Mutations in a nanobody designed against FtsJ

A phenylalanine on a helix of the cell division protein FtsJ, from Paenibacillaceae, lies at the center of the site covered by the starting nanobody (VHH). All structures and binding outcomes here are computed predictions, with no affinity measurements behind them.

Target sequence: MINVYLDDLRPRPKGFKLARTVKQCLRLIKRNKVNILSLDYDLGFGSPSGFEVVAYMIRTRRFPKIIILHTANPFGRVRMYSALKQNKPEKVPLLVRPERIYLNFFN

Starting nanobody: EVQLVESGGGLVQPGRSLTLSCAASGFTVSTSLMGWYRQAPGKQRELVAAIRGVELHYADSVKGRFTISRDNAKNSIYLQMNSLRPEDTALYYCAAITPANLVGQYWGQGTQVTVSS

In silico complex, binder last:
């Protein structure tokens, strides 16, 4: 079981696999059981946003044990939170945590 | 139908000020998440400022220089840009998330701001 951190710029937290793009993130999710999935929204010039990972989880019903939204973008946060809140299993926590210090607890 | 129309862009010298306006139709700005994005050539579109209710958000690069505001009677938002710098040169877009569609995001066509000597 792995932890995945999707962010195009920030360094990964300790104990996390890094994905810089949606494609890399989806590859990790498809091939592994995921404990913590932490998502940014804005992923760089011309790149799909982190919302595409949310859409994938909902479409396939493949969810991690814990979902964290770490974006500072209030547009991305509202979009991703609302889609996940409406569609995720009740047992999967959804947390909004822009601070990296919370992610260090999961090592 | 939802529309966002930006205005107020132009060519200005460094250190000067400019006010952008965004007139919204088809929804109410006072109940929506509203904001300004910008995109410089060869760069990604970045969030500049946002407003929802009494909550405000600014990118670090513009804090203290830019102010977002809302006029509910005119169903509009504004971006007051002070102390403009060449790196503020970009196409500026109004953006919205409405209560009717919390997963969608609406965009205007953009207004160009050029800061140059």
């Amino acid at each position: 079981m792995i932890n995945v951190y999707l962010d195009d710029l920030r360094p990964r937290p300790k104990g996390f696999k890094l994905a810089r793009t949606v494609k890399q993130c989806l590859r990790l999710i498809k091939r592994n059981k995921v404990n913590i999935l932490s998502l940014d929204y804005d992923l760089g010039f011309g790149s799909p946003s982190g919302f595409e990972v949310v859409a994938y989880m909902i479409r396939t019903r493949r969810f991690p044990k814990i979902i964290i939204l770490h974006t500072a973008n209030p547009f991305g946060r509202v979009r991703m939170y609302s889609a996940l809140k409406q569609n995720k299993p009740e047992k999967v926590p959804l947390l909004v945590r822009p601070e990296r210090i919370y992610l260090n607890f999961f090592n | 139908e939802v529309q966002l129309v930006e205005s107020g862009g132009g060519l200005v010298q460094p250190g000067r000020s400019l006010t952008l306006s965004c007139a919204a139709s088809g929804f109410t700005v006072s109940t929506s998440l509203m904001g300004w994005y910008r995109q410089a050539p060869g760069k990604q579109r970045e969030l500049v400022a946002a407003i929802r209710g009494v909550e405000l958000h600014y990118a670090d690069s513009v804090k203290g220089r830019f102010t977002i505001s809302r006029d509910n009677a005119k169903n509009s938002i504004y971006l007051q840009m002070n102390s403009l710098r060449p790196e503020d040169t970009a196409l500026y877009y109004c953006a919205a998330i409405t209560p009717a569609n919390l997963v969608g995001q609406y965009w205007g066509q953009g207004t160009q701001v050029t800061v140059s000597s």

Numbering runs sequentially along each chain and follows no antibody scheme. The central residue, target Phe75, is surrounded by binder Leu33 of CDR1, Tyr37 and Leu47 of the framework, and Ala95, Ile97 and Gln105 of CDR3. Target Pro74 and Val78 extend this nonpolar surface, with Asn73 and Arg79 alongside. Each variant is made from, and compared with, the best design so far, called the parent.

The Q105E mutation puts an acid in place of a CDR3 glutamine that rests against target Phe75 and Arg79. Predicted binding deteriorates sharply, and the parent is kept. The variant has no reliable bound model. Glutamate could in principle pair with Arg79, but the cost of burying a charge beside Phe75 probably outweighs that attraction.

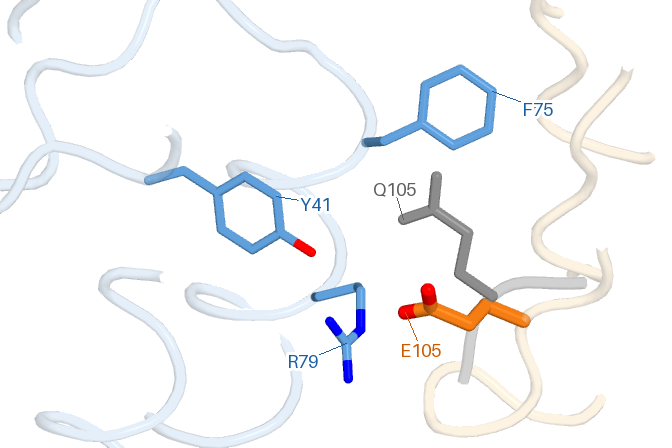
Q105E is laid onto the parent's pose, with the old side chain in gray, the new one in orange, and target Tyr41, Phe75 and Arg79 in blue. Dashes in these pictures mark polar contacts in a single prediction; a bond that most other predictions lack is treated as absent in the text.

Q105D replaces the same glutamine, beside target Phe75 and Arg79, with a shorter acid. This mutation worsens modelled binding and is dropped. No dependable pose emerges, but the two acids together suggest that negative charge is poorly suited to this spot next to an aromatic ring.

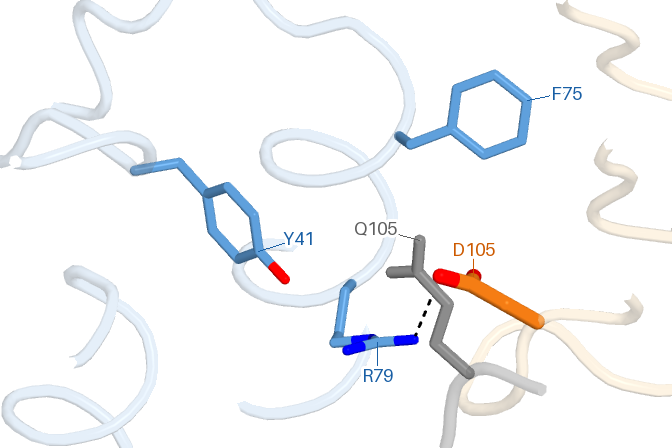
Q105D is shown with target Tyr41, Phe75 and Arg79.

L33V shortens the CDR1 leucine that touches target Pro74, Phe75 and Val78. Following this mutation, the target is predicted to be bound about as well as by the parent, which is retained. Valine keeps Pro74 and Phe75 but misses Val78, and binder Gln44, Leu47 and Ile97 also give up contacts. Gains elsewhere may compensate: binder Ala50 meets target Pro74, binder His57 meets target Ala72, and binder Glu55 forms a salt bridge with target Arg77.

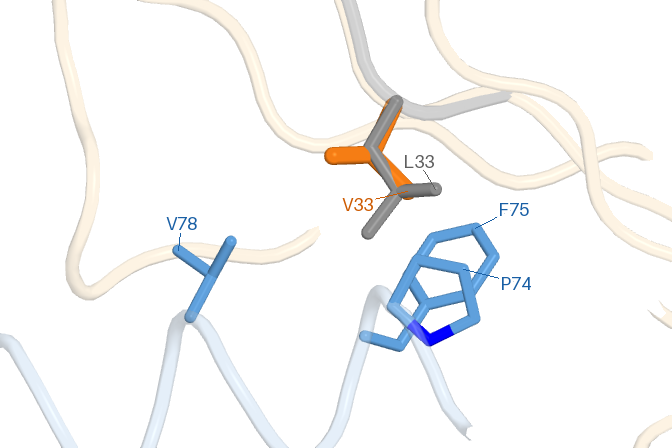
L33V is shown with target Pro74, Phe75 and Val78, the parent laid onto the new pose.

I97Y introduces an aromatic ring where a CDR3 isoleucine fits against target Phe75, Val78 and Arg79. This binder is expected to bind far less avidly than the parent and is discarded. It cannot be placed on the target with confidence, plausibly because tyrosine is too long and rigid for the space against the helix.

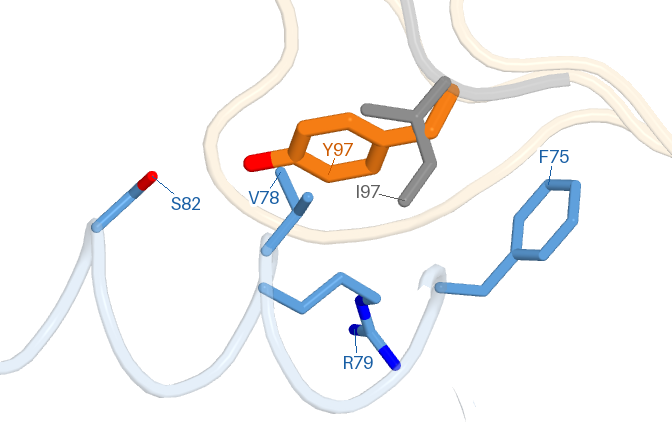
I97Y is laid onto the parent's pose beside target Phe75, Val78, Arg79 and Ser82.

L102G removes the CDR3 side chain that covers target Val78 and Ser82. The computed result is a large regression from the parent, so leucine stays. No trustworthy complex is obtained. Glycine offers almost no packing surface and adds backbone flexibility, either of which could unsettle the loop.

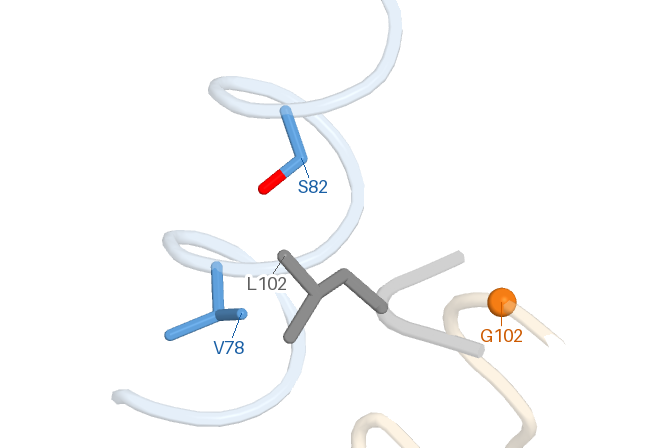
L102G is laid onto the parent's pose beside target Val78 and Ser82.

E55A trims a CDR2 glutamate that has no persistent target contact in the parent. The variant's predicted grip is tighter than before, and it becomes the parent. Binder Ala55 lies against target Asn104 and Phe105, and binder His57 now reaches that phenylalanine too. Removing a long, charged side chain apparently lets CDR2 settle onto the helix near the target's C terminus.

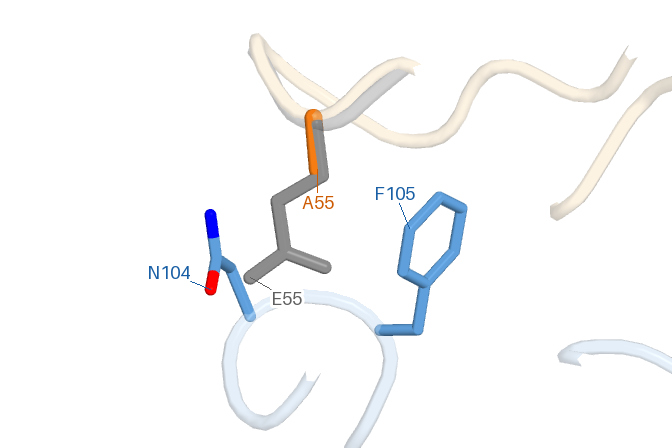
E55A is shown with target Asn104 and Phe105, the earlier binder laid onto the new pose.

V103W enlarges a CDR3 valine that touches target Ser82 and Ala83 and makes a backbone hydrogen bond to target Arg79. Modelled binding deteriorates, and valine is kept. Tryptophan preserves the hydrogen bond and the Ala83 contact while trading Ser82 for target Phe51. Elsewhere, binder Leu102 leaves target Val78, and binder Gln44 loses a hydrogen bond to the backbone of target Phe45. The bulky ring may fit only by displacing other parts of the interface.

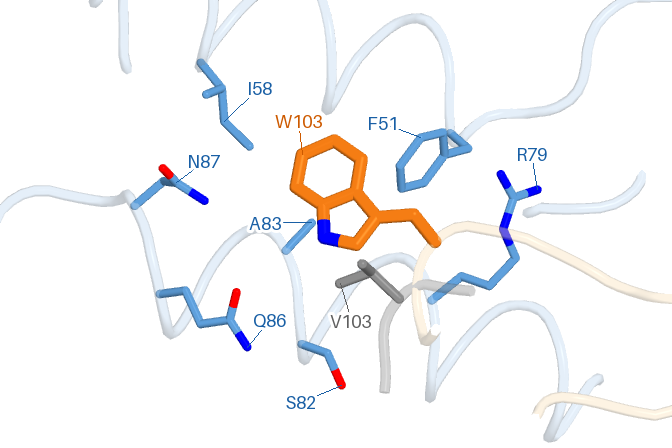
V103W is shown among target residues including Phe51, Arg79, Ser82 and Ala83.

L33R substitutes arginine for the CDR1 leucine, which now contacts target Pro74, Phe75, Val78 and Phe105. The mutation greatly worsens predicted binding and is rejected. The binder's placement becomes uncertain. Since valine was tolerated here, the likely problem is a long, charged side chain in nonpolar surroundings.

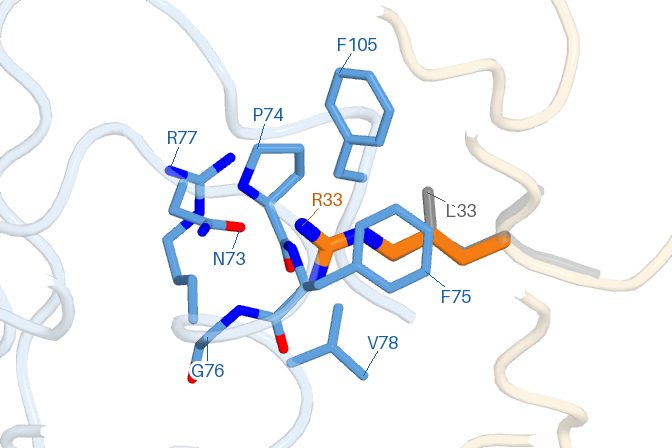
L33R is laid onto the parent's pose among target residues including Pro74, Phe75, Val78 and Phe105.

G35Y adds a large ring at a CDR1 glycine that only grazes target Phe75. After this mutation, the target is expected to be bound far more weakly than by the parent, which stands. There is no reliable pose to inspect, but tyrosine may occupy the room that glycine leaves for Phe75.

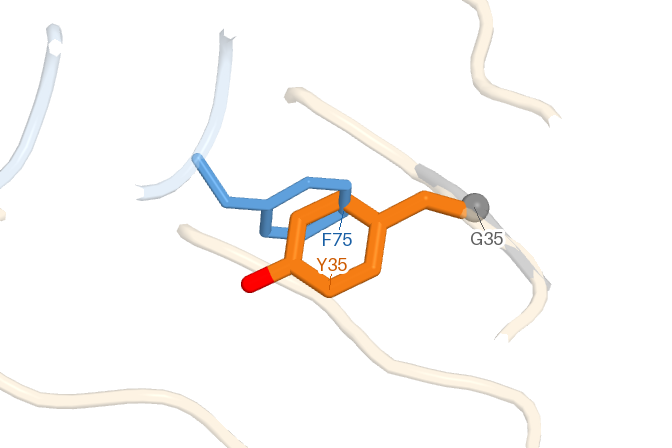
G35Y is laid onto the parent's pose beside target Phe75.

H57Y exchanges one aromatic ring for another in CDR2, where histidine leans on target Pro74 and Phe105. By prediction, the variant should bind about as avidly as the parent, and histidine is retained. Tyrosine touches the same residues, suggesting that either flat ring supplies the necessary surface.

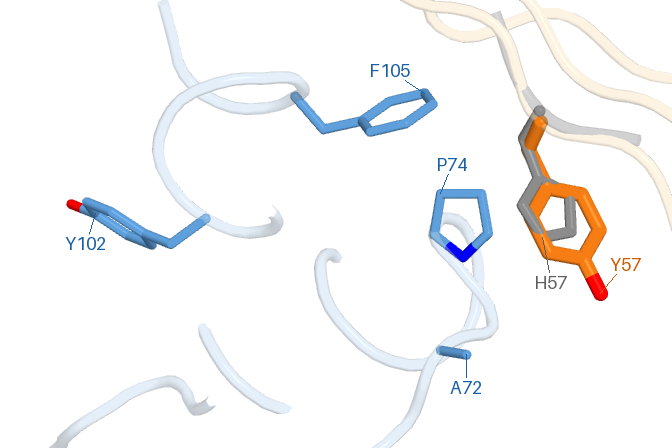
H57Y is shown with target Ala72, Pro74, Tyr102 and Phe105.

A96I enlarges a CDR3 alanine that has only marginal contact with target Phe75. The modelled outcome is a severe regression, and the parent is unchanged. No convincing bound arrangement is found. Because the flanking binder residues Ala95 and Ile97 both touch Phe75, added bulk here may distort the segment that positions them.

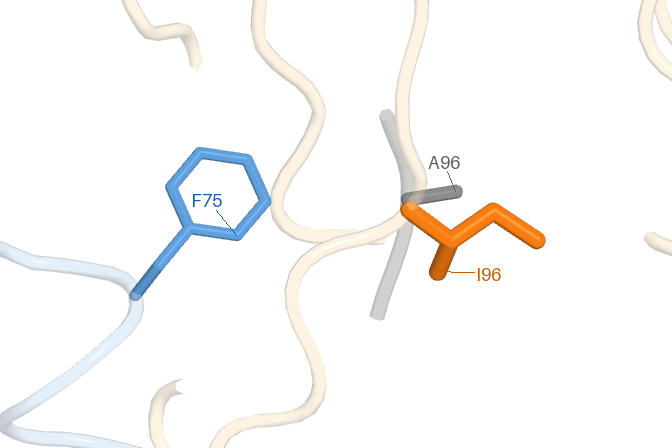
A96I is laid onto the parent's pose beside target Phe75.

R52T shortens a CDR2 arginine that lies against target Phe105 and hydrogen-bonds to its backbone. The variant's computed grip is looser than before, so arginine stays. Threonine keeps both interactions, but binder Ala55 and His57 lose target Phe105, and binder Leu33 loses target Val78. A short side chain may maintain its own contacts only by shifting its neighbors out of place.

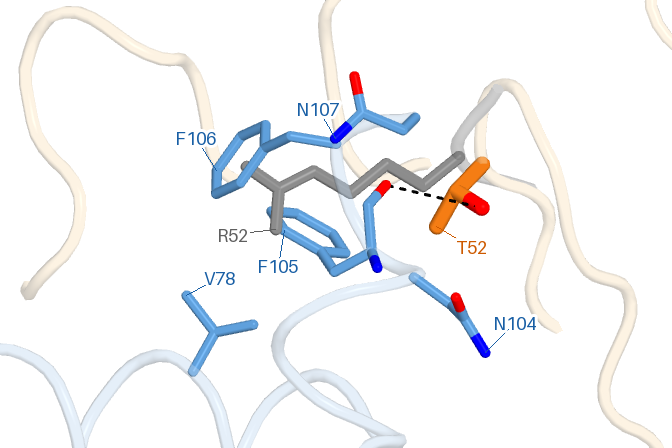
R52T is shown with target Val78, Asn104, Phe105, Phe106 and Asn107.

L102Y places an aromatic residue at the CDR3 leucine that meets target Val78 and Ser82. Predicted binding deteriorates greatly, and the mutation is dropped. The complex is again poorly defined. Taken with the glycine variant, this suggests a need for a medium-sized aliphatic side chain at this position.

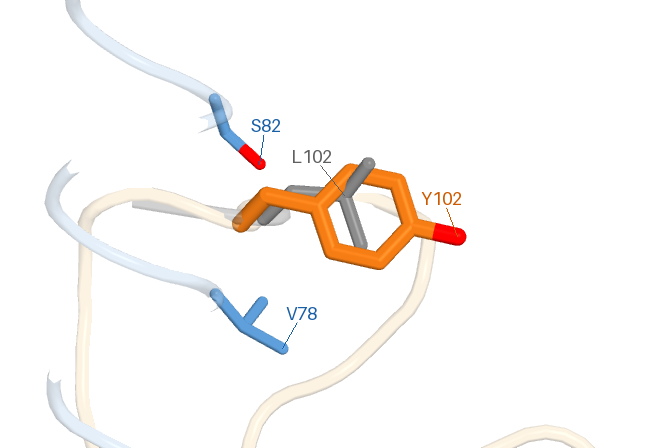
L102Y is shown with target Val78 and Ser82.

Q105I puts a branched hydrocarbon in place of binder Gln105, which in the current parent touches only target Phe75. This mutation improves modelled binding and joins E55A in the new parent. Isoleucine contacts both Phe75 and target Arg79, while binder Ile97 gives up its Arg79 contact. A nonpolar side chain probably suits the ring and the arginine's aliphatic stem better than an amide or an acid does.

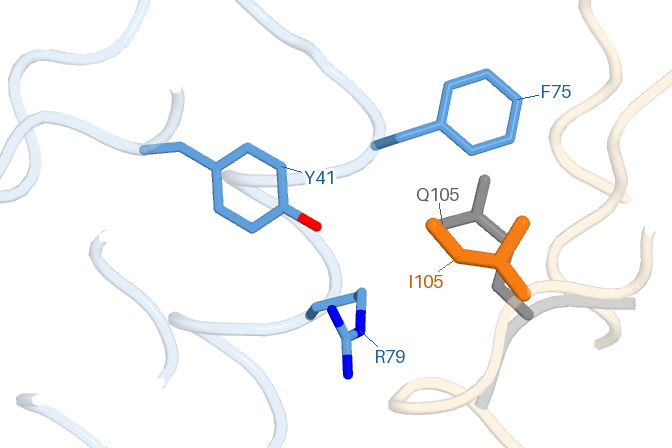
Q105I is shown with target Tyr41, Phe75 and Arg79.

R52W replaces the CDR2 arginine that contacts target Phe105 and hydrogen-bonds to its backbone. Following this mutation, the target is predicted to be bound about as well as by the parent, so arginine remains. Tryptophan forfeits the hydrogen bond but spreads across target Val78, Phe105 and Phe106. Broader packing may offset the loss, and comparison with threonine suggests that size matters more here than charge.

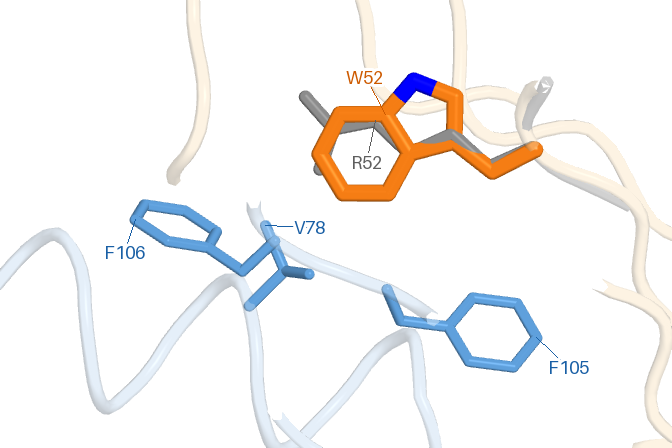
R52W is shown with target Val78, Phe105 and Phe106.

G104K adds a long, basic side chain at a CDR3 glycine that makes no lasting target contact. The variant is expected to bind more avidly than the parent and replaces it. Lysine also has no consistent partner on the target, although neighboring binder Val103 gains target Phe51 and loses target Ser82. These contacts do not clearly explain the gain; replacing glycine may restrict the loop to a more favorable shape.

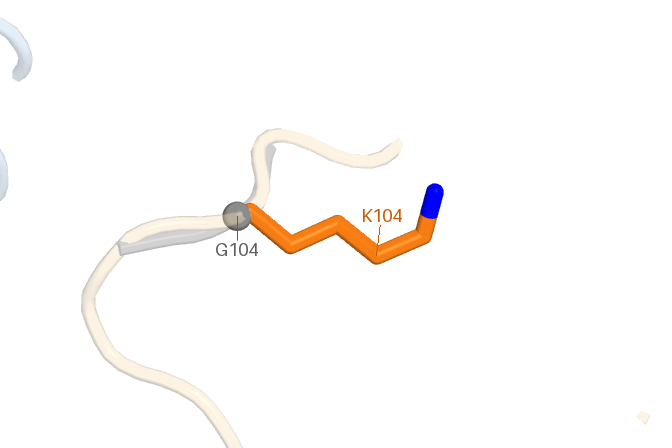
G104K is shown with no target residue close enough to be drawn.

I105L moves the branch point of binder Ile105, which sits against target Phe75 and Arg79. The predicted result is a regression from the parent, and isoleucine is kept. Leucine holds Phe75 but loses Arg79, which binder Ile97 touches instead. As the two side chains are nonpolar isomers, shape appears to matter in addition to hydrophobicity.

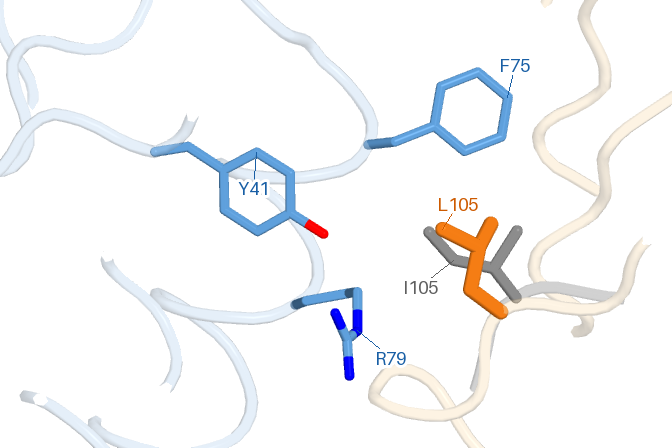
I105L is shown with target Tyr41, Phe75 and Arg79.

I105T swaps the same isoleucine, in contact with target Phe75 and Arg79, for a smaller residue bearing a hydroxyl. The variant's modelled grip is much looser than before, and the parent stands. Threonine touches only Phe75, the Arg79 contact passes to binder Ile97, and binder Val103 loses target Phe51. Branching at the beta carbon, which threonine shares with isoleucine, seems insufficient without the larger nonpolar surface.

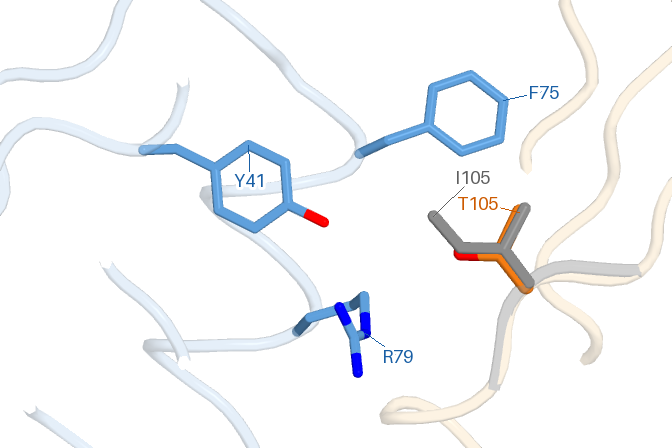
I105T is shown with target Tyr41, Phe75 and Arg79.

The best design overall is E55A+G104K+Q105I. It is predicted to bind far better than the starting nanobody, and its interface is modelled with confidence.

Final nanobody: EVQLVESGGGLVQPGRSLTLSCAASGFTVSTSLMGWYRQAPGKQRELVAAIRGVALHYADSVKGRFTISRDNAKNSIYLQMNSLRPEDTALYYCAAITPANLVKIYWGQGTQVTVSS

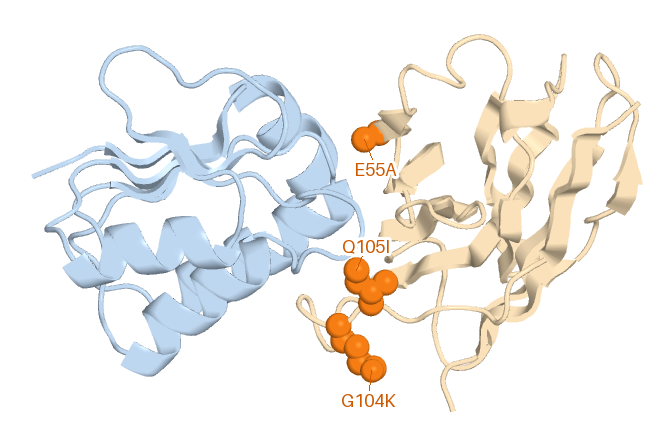
The whole final complex is shown with the target in pale blue, the binder in pale orange, and the side chains that differ from the start as orange spheres.

The predictions favor a binder that encloses target Phe75 and its neighbors Pro74 and Val78 in a close-fitting, largely nonpolar surface. Binder Leu33, Tyr37, Leu47, Ala95, Ile97 and Ile105 supply that surface, with isoleucine the preferred residue among those tried at 105 and valine acceptable at 33. Further along the target helix, the models favor moderate aliphatic side chains at binder Leu102 and Val103, the latter making a backbone hydrogen bond to target Arg79. Binder Tyr37 and Gln44 add hydrogen bonds to target Asn73 and the backbone of target Gly44, though neither position is tested by mutation.

Around target Phe105, the predictions favor a CDR2 with a small, uncharged residue at 55, a large one such as arginine or tryptophan at 52, and a ring such as histidine or tyrosine at 57. They also prefer lysine to glycine at binder position 104, despite its lack of steady contact. The binder changes they disfavor are arginine at 33, threonine at 52, added bulk at 35, 96, 97 or 103, glycine or tyrosine at 102, and acids at 105, where leucine and threonine also fall short of isoleucine.